Fitting a nanobody to the surface of a RidA family protein

A surface that mixes carboxylates, small side chains and exposed backbone poses a double problem. A binder must cover the nonpolar patches while replacing the water it strips from the polar groups. The site considered here, on a RidA family protein from Paracoccaceae, presents this mixture across its helices and neighbouring loops. Every structure and binding outcome below is a computational prediction, not a measurement.

The target sequence is: MKDRIFSGSPAEDFAGFAKAVIDGPVIHVSGSLGPDADGTFPDSVEAQLENALASVSGALEQAGASLADVKTVRVYITEAGFAKGVAQVLKTHFDAVRPTNTLLVCQLPAPGAKVEIEVSASRR

The starting binder, a nanobody of 126 residues, is: EVQLVESGGGLVQPGGSLRLSCAASGFRGGALIMSWVRQAPGKGLEWIGRIYLTGSTDYNPSLKSLVTISRDNSKNTLYLQMNSLRAEDTATYYCARENFFRFYYTGPGLEALDYWGQGTTVTVSS

The predicted pose of the binder on its target:
Amino acid sequence: MKDRIFSGSPAEDFAGFAKAVIDGPVIHVSGSLGPDADGTFPDSVEAQLENALASVSGALEQAGASLADVKTVRVYITEAGFAKGVAQVLKTHFDAVRPTNTLLVCQLPAPGAKVEIEVSASRR
Amino acid sequence: EVQLVESGGGLVQPGGSLRLSCAASGFRGGALIMSWVRQAPGKGLEWIGRIYLTGSTDYNPSLKSLVTISRDNSKNTLYLQMNSLRAEDTATYYCARENFFRFYYTGPGLEALDYWGQGTTVTVSS
Repeated sequence: MKDRIFSGSPAEDFAGFAKAVIDGPVIHVSGSLGPDADGTFPDSVEAQLENALASVSGALEQAGASLADVKTVRVYITEAGFAKGVAQVLKTHFDAVRPTNTLLVCQLPAPGAKVEIEVSASRR
Repeated sequence: EVQLVESGGGLVQPGGSLRLSCAASGFRGGALIMSWVRQAPGKGLEWIGRIYLTGSTDYNPSLKSLVTISRDNSKNTLYLQMNSLRAEDTATYYCARENFFRFYYTGPGLEALDYWGQGTTVTVSS
């Protein structure tokens, strides 16, 4: 259980997942959406992504890591037109880190969600 | 050690301006999303606004015309510019980090704030 990090979301219990899993040096972080603290989604895809990155950063912090340790990034957006704004946010957070990146356009299961981000990190 | 240190408070005349600073240090995850909050004497806490790492901001609508939040990421410092100050703006002003790791059901602001500075006092008086 020490290798499982939980945010306390009811979905973690309902759907049987952890926010992050520590697997030796590797930290796997679940796909994260970007709602505000009250569960509502800001209109801006950029604000949603910043919220999601803060959530990811918090999970990494619990694992003794940070965004500086991120190696892979997958980003899921609901419209191709969001790609430029997403890229700008990713550059602000990762320009000094330079993880791999995959960007896909797809549907997301939560109403109002425009972006989801999935990362893995490694401590060496 | 995690620290948030506000500065720049003091006495200012009505109609004046003041810029507060908040220096952040010691955060392993960084100070990605930060807020300003104030508390007037005898009143509850009032959320002023927040700033993202990109510099984008969200404001309390009732204060939006009076304040500007900015940050200098190279110094890990955020700022609160206040203009046209009134007596009702007399308060202790706090900076705080938003914690998006924990799950919360309540609106933006106070329950999401996991680290708080000690505050800096602004007095608007003739």

Residues are numbered sequentially along each chain, not by an antibody convention. In the starting model, all three binding loops (CDR1, CDR2 and CDR3) touch the target. Each round makes a mutation in the binder and compares the variant with the reference, meaning the best design so far.

Round 1 looks at p.Tyr52Asn in CDR2, and the prediction is that it greatly reduces binding. In the reference, the tyrosine rests against target Glu50, whereas the variant cannot be placed reliably on the target. A short amide probably cannot replace the broad surface of the ring.

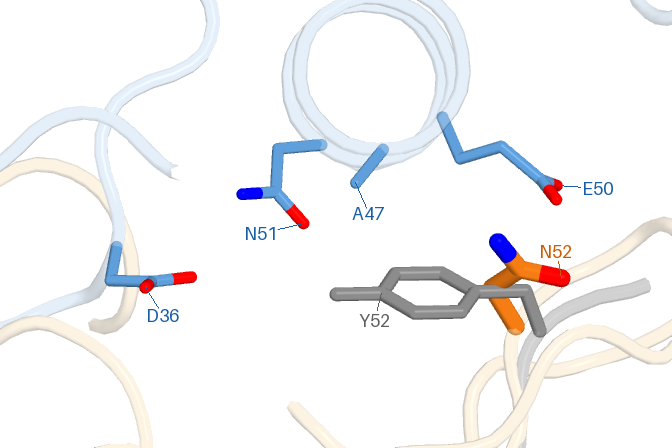
Binder mutation p.Tyr52Asn is overlaid on the reference pose, with the old side chain gray, the new one orange and target Asp36, Ala47, Glu50 and Asn51 blue. Here and below, any dashes link polar atoms that lie close in one sampled model; the text follows the consensus of the predictions, so the two can differ.

With p.Arg28Lys in round 2, the modelled complex seems more loosely bound. This CDR1 arginine hydrogen bonds to the backbone of target Gly64 and lies against Gly64 and Ala65, although the target's like-charged Arg123 is nearby. The variant has no dependable pose. Lysine preserves the charge, so the loss may reflect arginine's flat shape and hydrogen-bonding geometry.

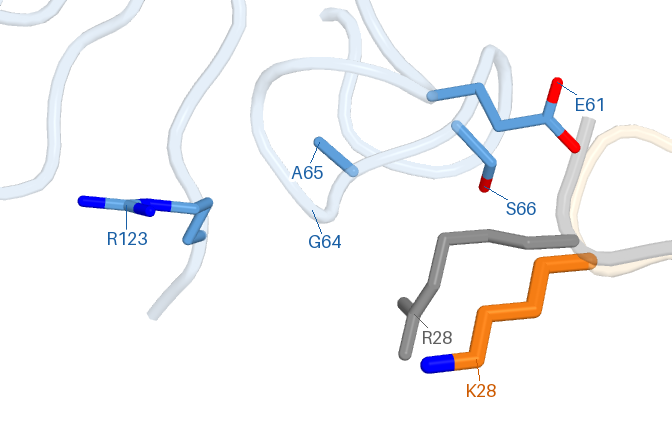
Mutation p.Arg28Lys is shown with target Glu61, Gly64, Ala65, Ser66 and Arg123.

In round 3, it seems from the prediction that the p.Tyr52Gln variant binds far less strongly than the reference. Glutamine reaches farther than asparagine, yet again no reliable binding arrangement emerges. Extra length alone apparently does not reproduce the ring's contact with target Glu50.

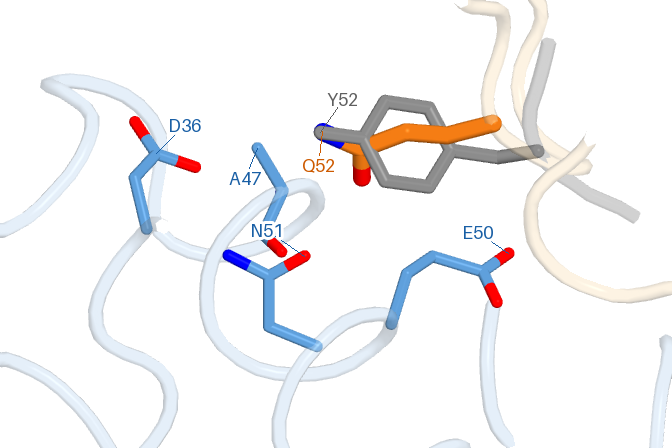
Mutation p.Tyr52Gln is shown with target Asp36, Ala47, Glu50 and Asn51.

Predicted affinity for the p.Arg50His variant of round 4 goes down sharply. The arginine, in CDR2, forms a salt bridge with target Asp36. Histidine is shorter and mostly uncharged at neutral pH, so it is unlikely to sustain that pairing, though the variant's position is too uncertain to confirm this.

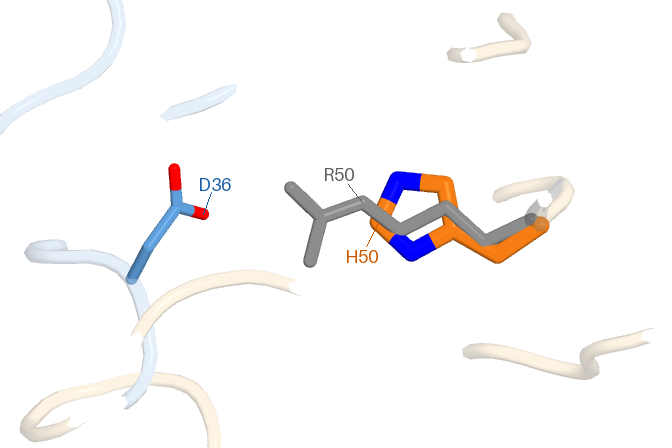
Mutation p.Arg50His is overlaid on the reference pose beside target Asp36.

Round 5 examines p.Leu32Asn in CDR1, which is predicted to weaken binding greatly. The leucine sits against target Ala54 and His93, both in helices, and the variant finds no well-defined placement. An amide here would plausibly pay for shedding water while offering less nonpolar contact.

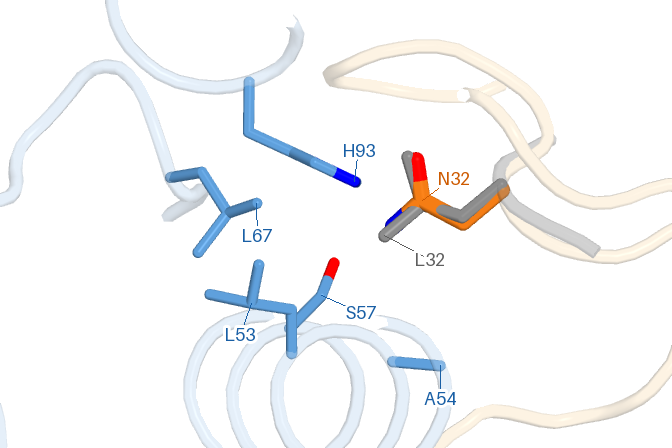
Mutation p.Leu32Asn is overlaid on the reference pose near target Leu53, Ala54, Ser57 and His93.

With p.Tyr52Trp in round 6, the computed complex seems much more loosely bound. Tryptophan keeps an aromatic surface at the position facing target Glu50, but yields no trustworthy pose. Taken with the amide variants, this suggests that the position depends on tyrosine's particular size and shape, and perhaps its hydroxyl.

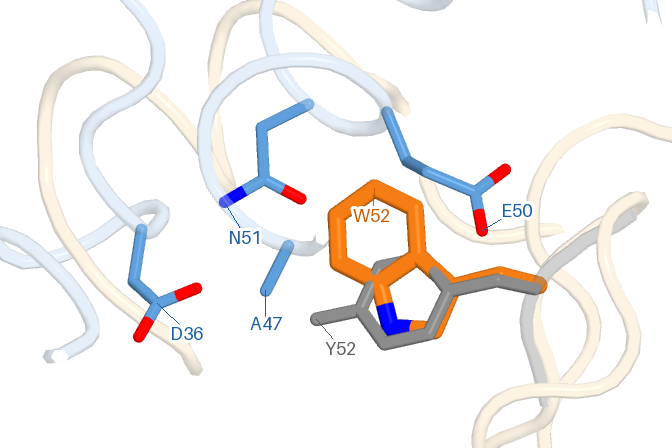
Mutation p.Tyr52Trp is overlaid on the reference pose near target Asp36, Ala47, Glu50 and Asn51.

In round 7, the p.Arg102Gln variant is predicted to bind far less strongly than the reference. This CDR3 arginine only grazes target Ser7, and the variant's placement is unresolved. The contacts do not explain so large a loss, a reminder that a lightly engaged residue is not necessarily free to change.

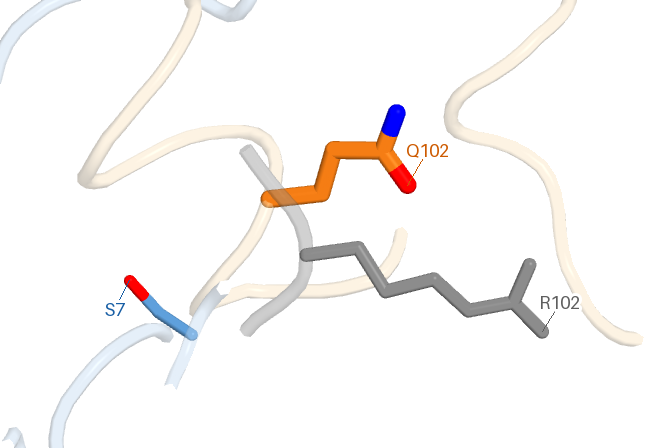
Mutation p.Arg102Gln is overlaid on the reference pose beside target Ser7.

Predicted affinity for the p.Gly29His variant of round 8 falls steeply. The glycine's backbone, in CDR1, hydrogen bonds to target Ser57, while the variant has no convincing docked arrangement. Glycine permits close approaches and unusual backbone angles, either of which a histidine could obstruct.

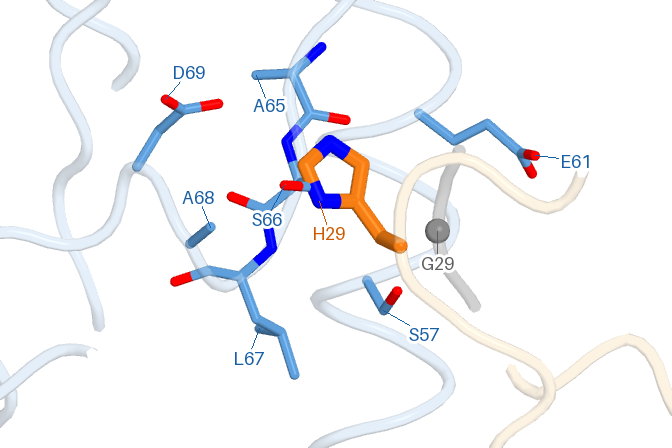
Mutation p.Gly29His is overlaid on the reference pose near target Ser57, Glu61, Ala65 and Leu67.

Round 9 looks at p.Thr106Val in CDR3, and the prediction is that it enhances binding. The threonine only brushes target Ala37 and Asp38, and the valine makes no lasting contact. Elsewhere, the backbone of binder Gly29 gains a hydrogen bond to target Glu61, and binder Arg28 no longer lies close to target Arg123. Replacing a hydroxyl with a methyl may therefore act indirectly, through how the binder sits. This variant becomes the reference.

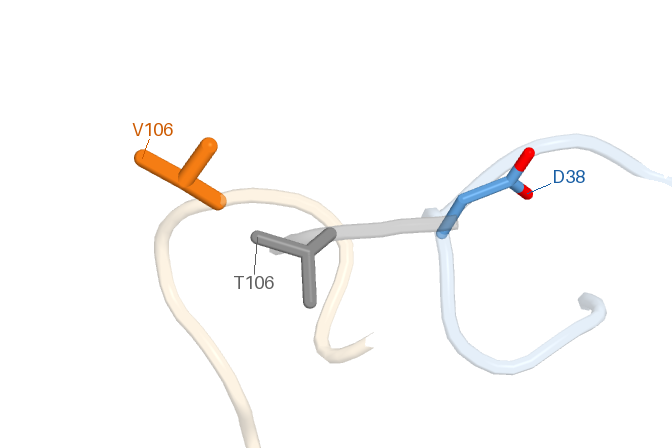
Mutation p.Thr106Val is shown with target Asp38.

With p.Phe100Leu in round 10, the modelled complex seems much more tightly bound. The CDR3 phenylalanine contacts target Asp36, Asn51, Ala54 and Ser55, whereas leucine contacts Ala37, Asn51 and Ala54. Binder Tyr52 also gains a hydrogen bond to target Asn51, and binder Pro108 settles against target Asp38. The smaller hydrophobic side chain may fit better between helix and loop, letting other residues approach. The mutation joins p.Thr106Val in the reference.

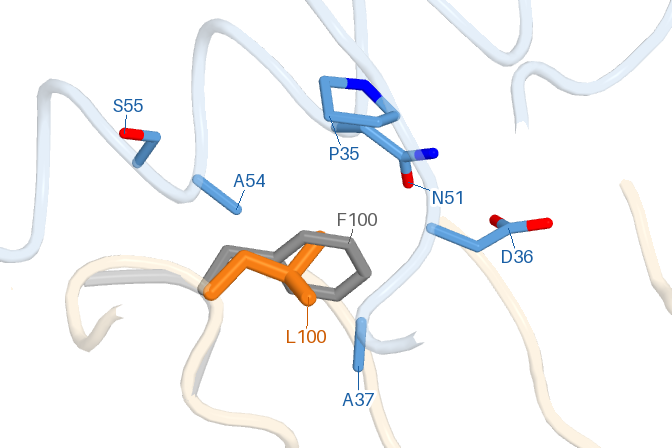
Mutation p.Phe100Leu is shown with target Asp36, Ala37, Asn51, Ala54 and Ser55.

In round 11, it seems from the model that the p.Phe101His variant binds far less strongly than the reference. This CDR3 phenylalanine nestles among target Ile5, Phe6, Ser7, Lys19, Gly58, Ala59 and Gln62. Histidine keeps much of that contact and adds hydrogen bonds to target Gln62 and the Phe6 backbone, but no longer packs against Ile5 or Phe6. Binder Tyr52, Leu100 and Phe103 also lose some packing, and binder Asp114 comes near the like-charged target Glu61. The new hydrogen bonds apparently cannot repay the lost hydrophobic fit.

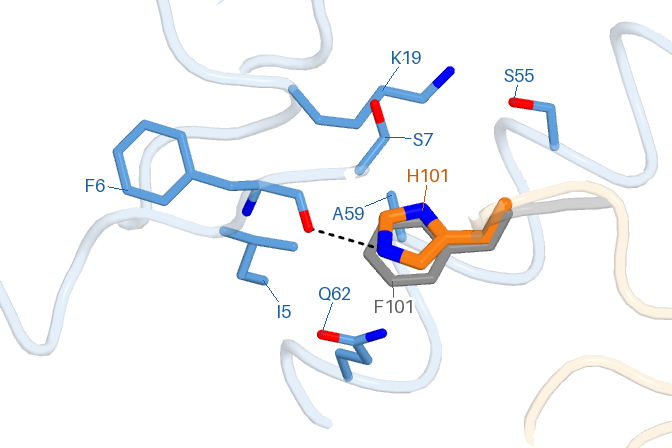
Mutation p.Phe101His is shown with target Ile5, Phe6, Ser7, Lys19, Ala59 and Gln62.

Predicted affinity for the p.Thr54Lys variant of round 12 drops sharply. This CDR2 threonine hydrogen bonds to target Glu50 through both backbone and side chain, and fits against Glu50, Val89 and Thr92. Lysine could in principle pair with the glutamate, but no reliable pose results. Its long chain is probably a poor substitute for a compact, well-placed hydrogen-bond donor.

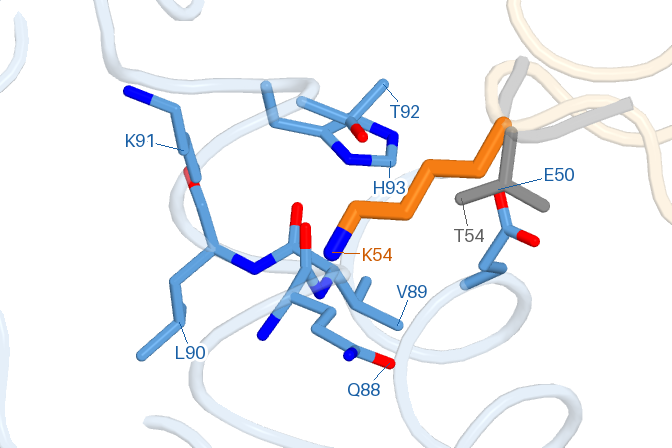
Mutation p.Thr54Lys is overlaid on the reference pose near target Glu50, Val89, Thr92 and His93.

Round 13 examines p.Tyr105Val in CDR3, which is predicted to leave binding about the same. The tyrosine hydrogen bonds to the backbone of target Gly8 and leans on Pro10, while valine has no persistent contact. Those interactions appear to bring little net benefit. The reference keeps its tyrosine.

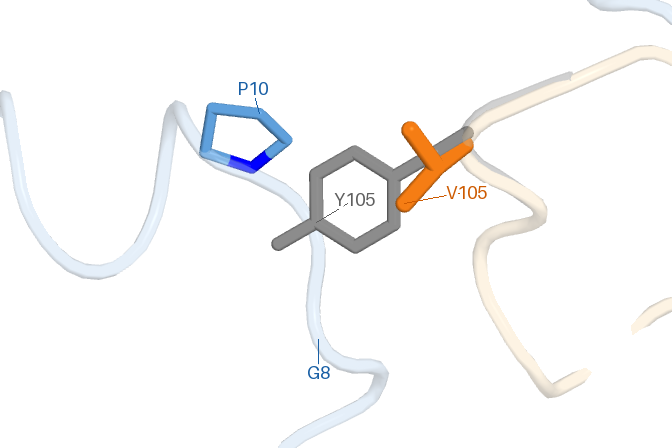
Mutation p.Tyr105Val is shown with target Gly8 and Pro10.

With p.Phe103Met in round 14, the computed complex seems more loosely bound. The CDR3 phenylalanine lies along target Gly8, Ser9 and Pro10, and its backbone hydrogen bonds to that of Ser7. Methionine instead touches target Pro35 and Ala37. Binder Tyr104 and Tyr105 rearrange over the vacated stretch, and binder Tyr52 loses its contacts with target Ala47 and Asn51. The flat ring may be what holds the backbones in register.

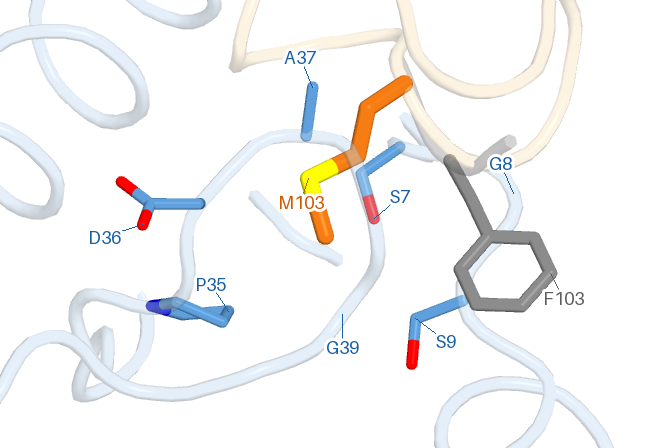
Mutation p.Phe103Met is shown with target Ser7, Gly8, Ser9, Pro35 and Ala37.

In round 15, the p.Thr54Leu variant is predicted to bind far less strongly than the reference. Leucine retains the backbone hydrogen bond to target Glu50 and the contact with Thr92, but loses the side-chain hydrogen bond and the packing against Glu50 and Val89. As with lysine, the likely lesson is that both threonine's hydroxyl and its small size suit this spot.

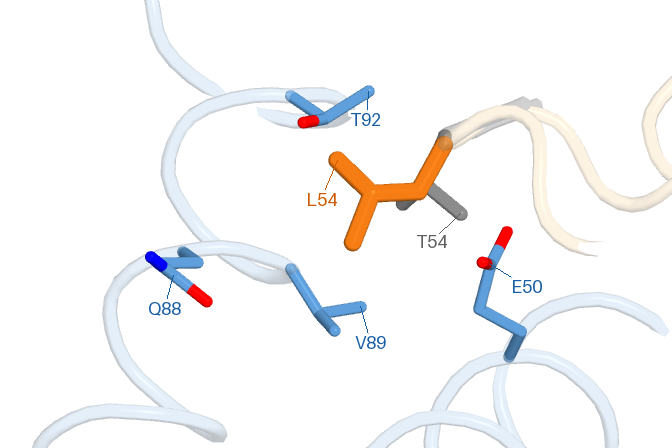
Mutation p.Thr54Leu is shown with target Glu50, Gln88, Val89 and Thr92.

Predicted affinity for the p.Arg50Lys variant of round 16 goes up. Lysine preserves the salt bridge with target Asp36, and binder Leu100 gains contact with target Ser55. Read alongside the histidine result, this suggests that the position needs a positive charge with enough reach, and that a slimmer group fits more easily. The mutation is carried into the reference.

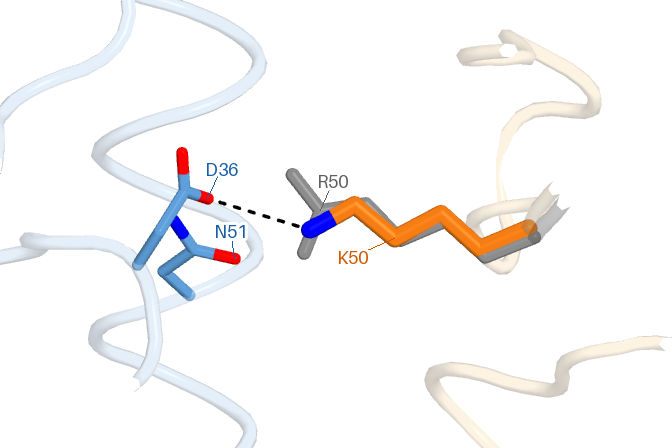
Mutation p.Arg50Lys is shown with target Asp36 and Asn51.

Round 17 looks at p.Tyr52Asp, and the prediction is that it greatly reduces binding. The tyrosine now rests on target Ala47 and Glu50, and the variant cannot be positioned with confidence. Aspartate lacks tyrosine's shape, like the earlier replacements, and may also be repelled by the target glutamate.

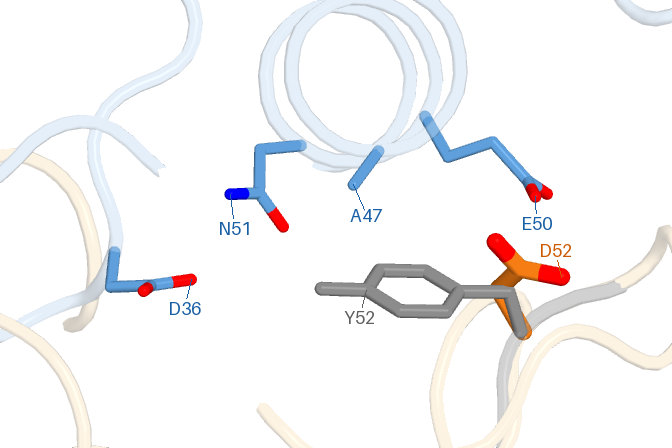
Mutation p.Tyr52Asp is overlaid on the reference pose near target Asp36, Ala47, Glu50 and Asn51.

With p.Phe103Leu in round 18, the modelled complex seems more loosely bound. Leucine merely skims target Pro35, giving up the backbone hydrogen bond to Ser7 and the packing from Gly8 to Pro10. Binder Leu100, Tyr104 and Tyr105 lose contacts too. As with methionine, hydrophobicity without the ring appears insufficient, even though the same exchange helps at binder position 100.

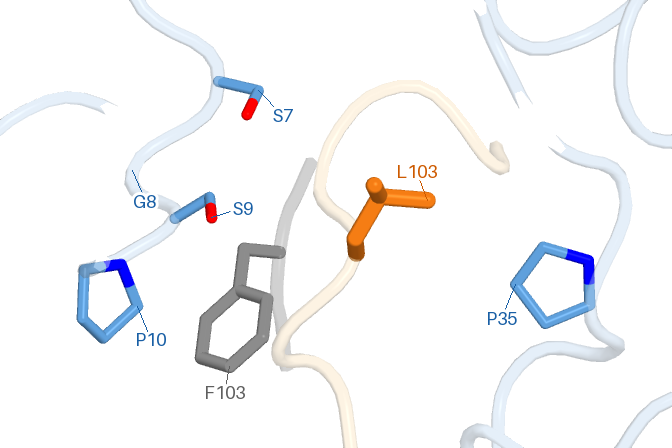
Mutation p.Phe103Leu is shown with target Ser7, Gly8, Ser9, Pro10 and Pro35.

The best design overall combines p.Arg50Lys, p.Phe100Leu and p.Thr106Val. Its interface is modelled with confidence, and it is predicted to bind far better than the starting nanobody.

Its sequence is: EVQLVESGGGLVQPGGSLRLSCAASGFRGGALIMSWVRQAPGKGLEWIGKIYLTGSTDYNPSLKSLVTISRDNSKNTLYLQMNSLRAEDTATYYCARENLFRFYYVGPGLEALDYWGQGTTVTVSS

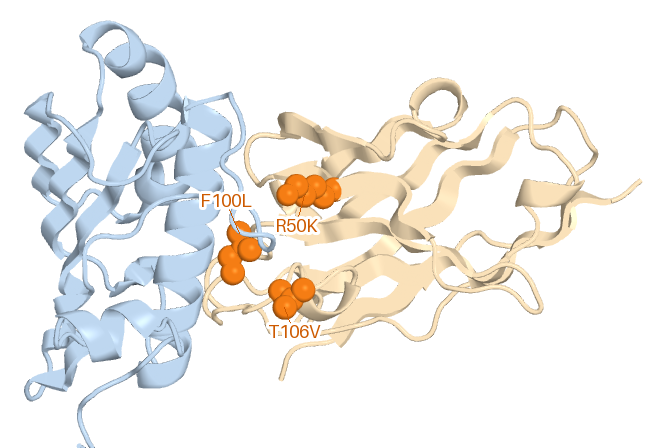
The whole final complex is shown with the target pale blue, the binder pale orange and the side chains that differ from the start as orange spheres.

Against this target, the predictions favor a CDR3 with closely fitted hydrophobic side chains. Binder position 100 prefers leucine to phenylalanine between target Ala37 and the helix bearing Asn51 and Ala54. Phenylalanine is favored at binder position 101, beside target Ile5 and Phe6, and at position 103, along target Gly8 to Pro10. Valine is preferred at binder position 106 despite making no lasting contact, and is tolerated at 105.

The target's acidic residues call for precise partners. The predictions favor binder Lys50 opposite target Asp36, and the ring of binder Tyr52 and hydroxyl of Thr54 at target Glu50. Binder Arg97 pairs with target Glu61, though no mutation tests it. In CDR1, they favor nonpolar Leu32 against target Ala54 and His93, along with binder Arg28 and Gly29.

The changes to avoid, on this computed evidence, are polar replacements for binder Leu32 or Phe101, added bulk at Gly29 or Thr54, substitution of Tyr52, removal of the Phe103 ring, and loss of the positive side chain at position 50 or 102.